Designing a minibinder against dTDP-4-dehydrorhamnose reductase

Our target is dTDP-4-dehydrorhamnose reductase, an enzyme of rhamnose biosynthesis, here from a bacterium of the FCB group. The site we are looking at is made of helices and loops, with a small hydrophobic patch set among lysines and asparagines.

Here is the target sequence: MQIAICKKRILKKILILGASGFIGKSIQKELSKYYNTFGTYYTNKLFKIKNNFQYYDITSSDINKIIIRVKPNLIISCLKGPFSFQIKTHESLIEYVKKNNCRIMFISSSNVFDAFEHFPSYEYDKTLSKSRYGKFKSTIENLILKLNPAKYVIIRLPMVFGIKSHRNKEIKLLIKENKPIDVYPNTIVNINSDIILSQQINYIINKNLSGIFHLGTKDLISHFDLIKKIVGNTNIGVKFKHIYTTNNLRYLAVLPKKNCLPSHLYPSCESIINMFSLNFNIYK

And here is our starting design, an 88-residue minibinder: SSKEKLEEQKQEMKEYLNPEQFKILDKVITDFLAKAGDSPADQRKYQLIKQAFDKQVDIMDDNDGKVTQKDFDNFISDIKAAIASLDN

In silico complex, binder last:
Amino acid sequence: MQIAICKKRILKKILILGASGFIGKSIQKELSKYYNTFGTYYTNKLFKIKNNFQYYDITSSDINKIIIRVKPNLIISCLKGPFSFQIKTHESLIEYVKKNNCRIMFISSSNVFDAFEHFPSYEYDKTLSKSRYGKFKSTIENLILKLNPAKYVIIRLPMVFGIKSHRNKEIKLLIKENKPIDVYPNTIVNINSDIILSQQINYIINKNLSGIFHLGTKDLISHFDLIKKIVGNTNIGVKFKHIYTTNNLRYLAVLPKKNCLPSHLYPSCESIINMFSLNFNIYK
Amino acid sequence: SSKEKLEEQKQEMKEYLNPEQFKILDKVITDFLAKAGDSPADQRKYQLIKQAFDKQVDIMDDNDGKVTQKDFDNFISDIKAAIASLDN
């Protein structure tokens, strides 16, 4: 899909933290077509070659030196690393955003919710996760929510698929080793792909939207049906291990309700499944 | 500077290429740098060459750091096209 590009007199500088990671590299690839992007990398030395990339170790590097060097108009945080260091880093990012002509986009997760047995989560539902990961993500969300509403975007993602995702690699390895794939028949999810997610983010940036966005399919699927369909019937002899965490359905899904993008920008579960179903790699 | 950055990118690519491939890359970049100045046209050429390097890094990342001869040939072709742009 080719979105009309707003060619402005002032070039927008976008700093992508964690740009060598799965989500971050997909975002950087998409946005670099339209914007002046800057990225960080940690262990993947290939990214030292890339234009506008610099090394960043969240435990030892000074994020303020990077920010001052780049002077970004938008910071996209796809950071990984120890939770306490991520929280501290975001405090520094927020201070820069407050004092400068800059916005922050935080890549958050459906795991900020403590999903209930009978419904998915929407943007303004309470983020009551009891998990360490969910609490960590919601802590950063709460810091960001204190900013002027026009200065932030919070992106909550469901399960995201891509050729190079850890999930895709793990499934391929299990199939190769003839080991069972864990599936959760009572867990209901929505999904996205790294490519479609990045296109949705470009739309949000291009239209200068703000607020909380749930970026995933509008339809739902059981985790078991999803994995079975992605692996496909062409992988004869694939084994599944059915994991039941409860006797009831559990919704780990984030649906848009208040902050909807145009409907054509949302994938269906089927479209994502088809994207990956022939050995999960139909466009490689 | 653009010249220094491009030289650095070239040198960082060396560890991923065989000697014959690097010799080709080195010649193409060195010949360009010998003629390039600070004109707006030259700055656009630097930008296009940087884009070719970025594309190649993405391809290498998708291929576990490996460079096929086909990908290398396309990389050199992209650089040569960037250098030829606006030469009319």

Every structure and binding change here is computed by a prediction model, and none is measured.

The binder begins with two helices against the site. From helix 1, E12, M13 and Y16 gather around target I49. From helix 3, V57 and M60 cover target L46, while D58, D61 and D62 pair with target lysines. In each round, a script makes one or more substitutions in the best design so far, which we call the current lead.

1. We begin with E15Y, in helix 1, and the result is a large predicted loss. The glutamate has no steady partner on the target, yet with tyrosine the model cannot place the binder reliably. Giving up negative charge near a lysine-rich surface may matter, but the contacts do not explain the result. We keep the starting design.

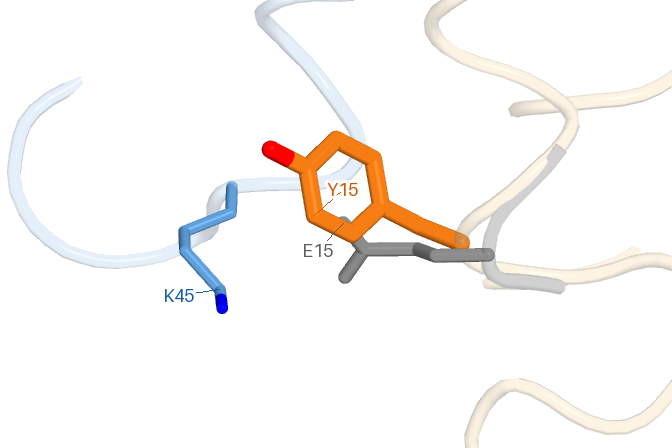
E15Y is overlaid on the earlier design's pose near target K45, with the old side chain in gray, the new one in orange and the target in blue. In every panel, a dashed line is a polar contact in that particular model; a bond that most other predictions lack is treated as absent in the text.

2. Next comes D61W+D62Q, in helix 3, which is predicted to bind far more weakly. In the current lead, D61 forms a salt bridge with target K25, hydrogen-bonds to N44 and rests against F47. Binder D62 pairs with target K29 and makes a backbone hydrogen bond to K164. The variant has no dependable binding pose. Lost charge or the bulk of tryptophan could be responsible, and we cannot separate the substitutions.

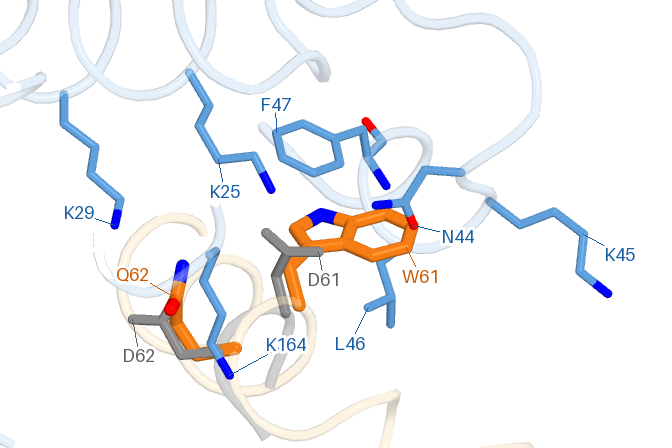
D61W+D62Q is superimposed on the earlier pose, among target residues including K25, K29, N44, F47 and K164.

3. F53L+D62V, also in helix 3, ranks far worse. Binder F53 only grazes target I49, whereas D62 engages target K29 and K164, and with both replaced the binder's placement becomes uncertain. D62 has now changed in two damaging pairs, which suggests that its charge is useful, although neither round tests it alone.

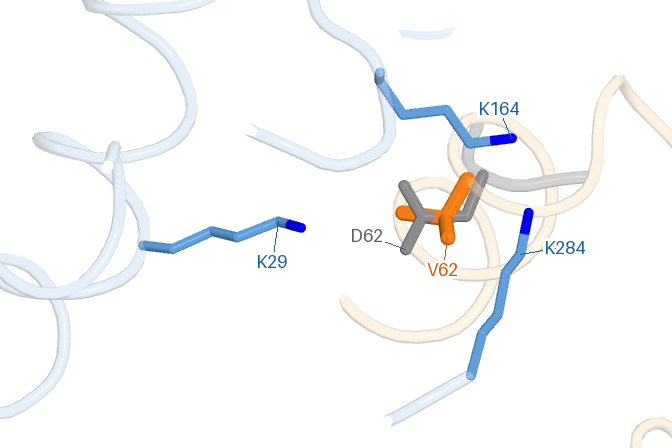
D62V is laid onto the earlier pose beside target K29, K164 and K284.

4. K50E, in the binder's helix 3, is predicted to be tolerated, with no real change in rank. Glutamate lies against target N51 just as lysine does. Reversing the charge seems to matter little beside this neutral partner, and the current lead stays.

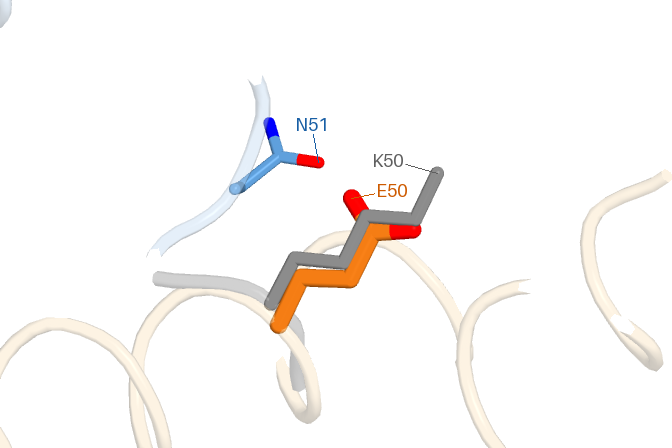
Binder substitution K50E is shown with target N51.

5. At the same position, K50Q brings a predicted gain. Glutamine also rests against target N51, so no new contact explains the improvement. Since lysine and glutamate rank alike, we might infer that a neutral amide suits this asparagine better than either charge. K50Q is carried forward into the current lead.

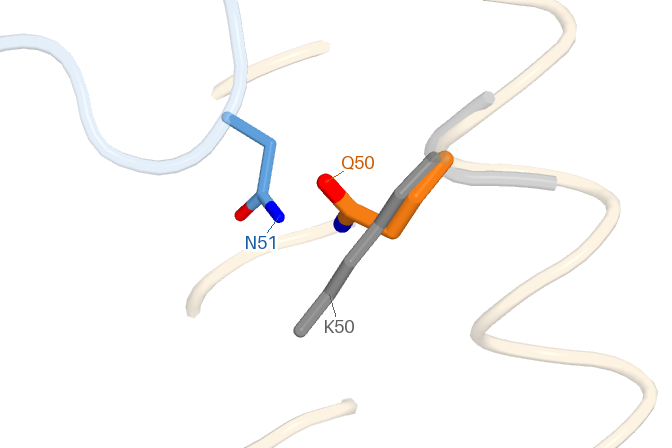
Binder substitution K50Q appears next to target N51.

6. One residue along helix 3, Q51L ranks about level with the current lead. Neither the polar glutamine nor the hydrophobic leucine makes lasting contact with the target, which probably explains the indifference. We keep glutamine.

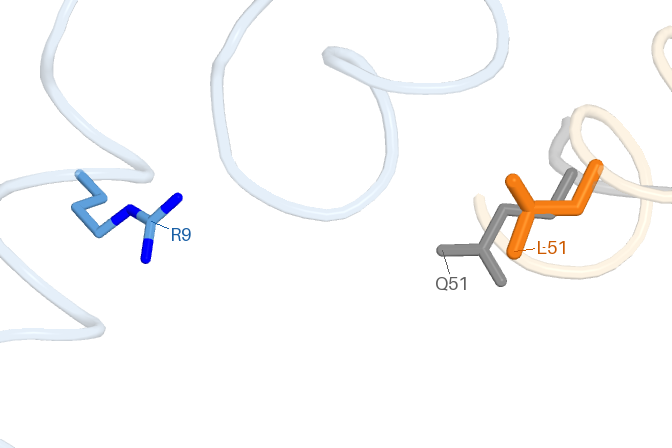
Binder substitution Q51L is drawn with target R9.

7. Back in helix 1, E12P leaves predicted binding essentially unchanged. The glutamate touches target K48 and I49 and forms a salt bridge with K48, while proline keeps only the I49 contact. That salt bridge therefore looks dispensable. Even proline, which often disturbs helices, is accommodated here, but it is not adopted.

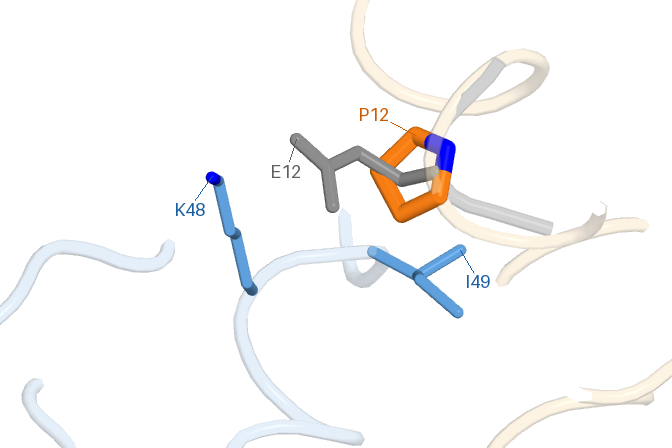
E12P is shown alongside target K48 and I49.

8. R44K, in helix 3, gives neither a predicted gain nor a loss. Arginine just brushes target C6, and lysine has no consistent contact. The swap preserves positive charge at what appears to be the fringe of the interface, and the current lead stands.

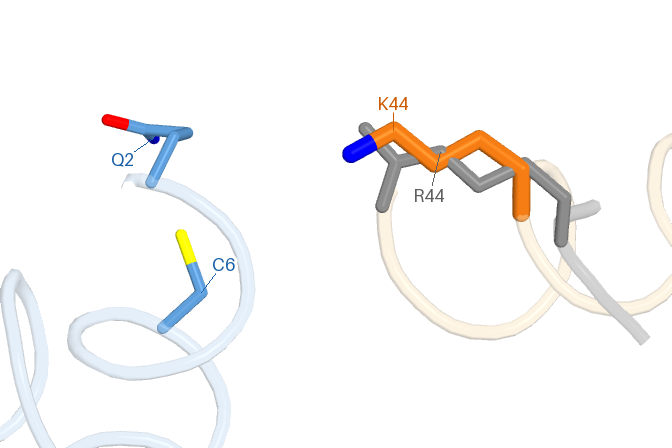
R44K is drawn with target Q2 and C6.

9. D61S, toward the end of helix 3, ranks about the same as the current lead. Serine replaces the salt bridge to target K25 with a hydrogen bond and stays against F47, but loses the bond to N44. Meanwhile, binder D62 picks up a salt bridge with K25, and binder V57 reaches F47. These neighbours may be compensating. We retain D61.

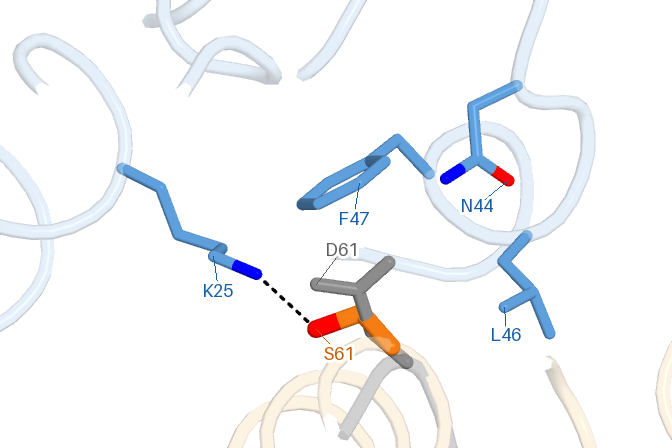
D61S is seen among target K25, N44, L46 and F47.

10. D61A is predicted to bind about as well as the current lead. Alanine cannot make the aspartate's side-chain bonds and keeps only the contact with target F47. Again binder D62 pairs with target K25, here also leaning on K164, and binder V57 meets F47. Although we do not adopt it, this variant suggests that losing the D61 charge alone does not explain round 2.

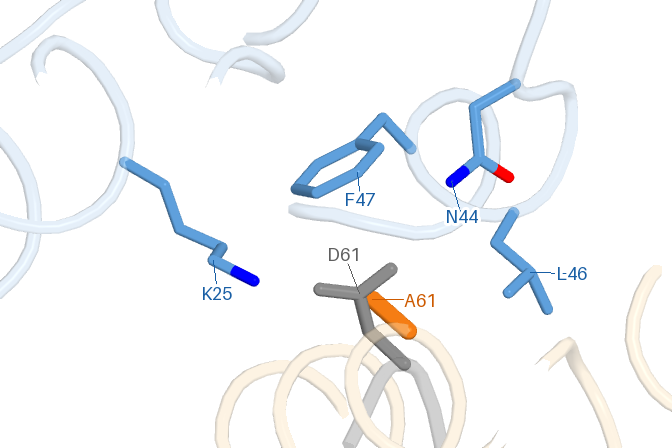
D61A is displayed with target K25, N44, L46 and F47.

11. D54Y, in the middle of helix 3, is predicted to be severely damaging. The aspartate sits against target K50 and hydrogen-bonds to the backbone of target N51. With tyrosine, no convincing complex emerges. A plausible reading is that a short polar group fits this close to the target's backbone, while a large aromatic ring does not. The substitution is dropped.

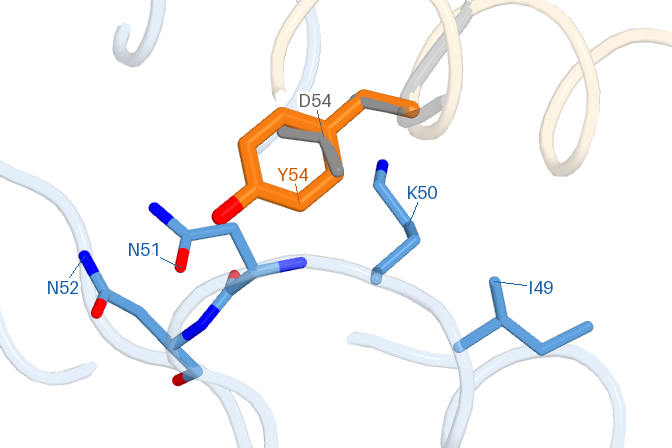
D54Y is overlaid on the earlier pose beside target I49, K50, N51 and N52.

12. A helical turn away, V57M produces a large predicted loss. Valine nestles against target L46, I49 and K50, and the methionine variant cannot be positioned with confidence. Both side chains are hydrophobic, so shape is the likely issue: a compact, branched residue may fit where a longer one crowds the surface. Valine stays.

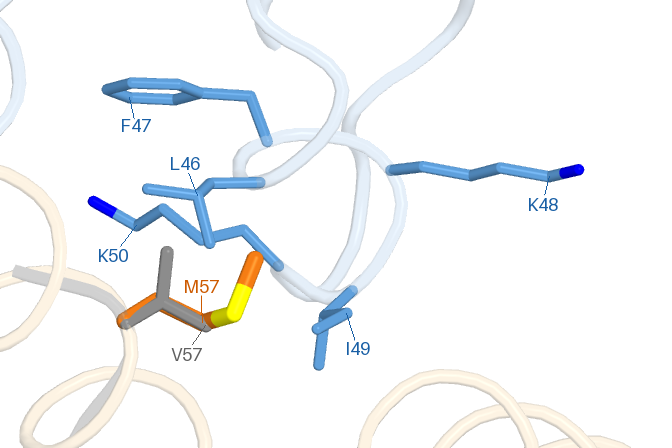
V57M is superimposed on the earlier pose, with target residues L46 through K50.

13. E12G+Q56M, spanning helices 1 and 3, is predicted to bind more tightly. Glycine gives up the salt bridge to target K48 and only skims I49, while position 56 has no stable target contact before or after. The contacts do not account for the gain, and neither substitution can take the credit alone. Both join K50Q in the current lead.

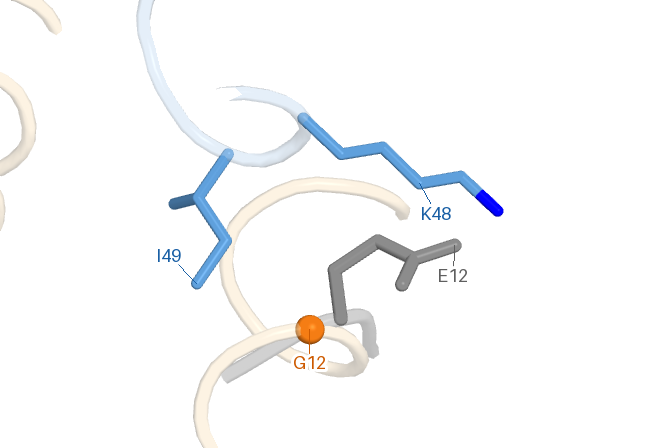
E12G is shown with target K48 and I49.

14. D54N, in helix 3, ranks better than the current lead. Asparagine preserves the contact with target K50 and the hydrogen bond to the backbone of target N51, and adds a further hydrogen bond to N51. Binder Q50 now hydrogen-bonds to N51 as well. Unlike tyrosine, asparagine is about the size of aspartate, and its amide can donate as well as accept hydrogen bonds, which may explain the benefit. We keep it.

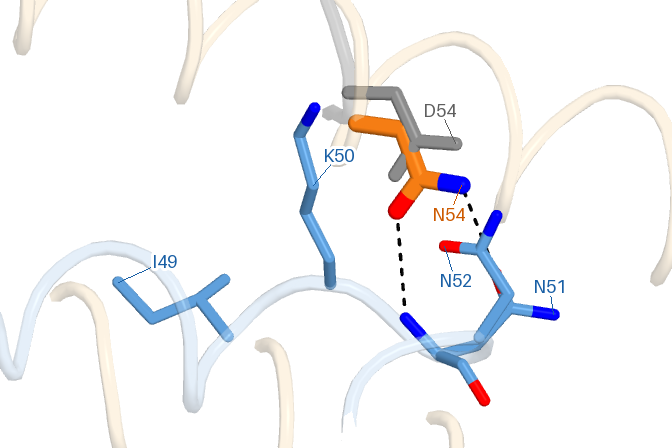
D54N is seen beside target I49, K50, N51 and N52.

The best design overall is therefore E12G+K50Q+D54N+Q56M. It is predicted to bind far better than the starting design, and its interface is modelled with confidence.

Here is its sequence: SSKEKLEEQKQGMKEYLNPEQFKILDKVITDFLAKAGDSPADQRKYQLIQQAFNKMVDIMDDNDGKVTQKDFDNFISDIKAAIASLDN

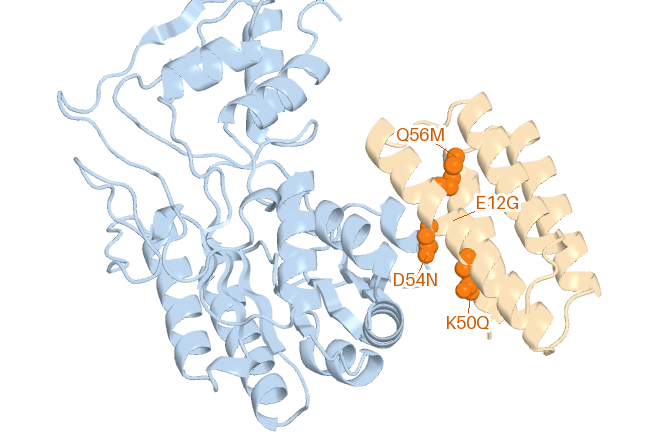
The whole final complex has the target in pale blue and the binder in pale orange, with side chains that differ from the start as orange spheres.

So what does this target want from a binder? The predictions favor a close-fitting hydrophobic cover for target L46 and I49, supplied by binder M13, Y16, M60 and a compact valine at 57. Beside it they favor neutral amides, with binder Q50 and N54 hydrogen-bonding to target N51. Binder Q9 bonds to the backbone of target I49, though it remains untested, as do M13, Y16 and M60.

Around that centre, the favored design meets lysines with acidic side chains: binder D58 pairs with target K50, D61 with K25, D62 with K29, and the loop residue D64 with K164. Position 61 also accepts small neutral residues when D62 is present, and position 12 needs no salt bridge. The predictions argue against tyrosine at 15 or 54 and methionine at 57, and, more tentatively, against giving up the aspartate at 62.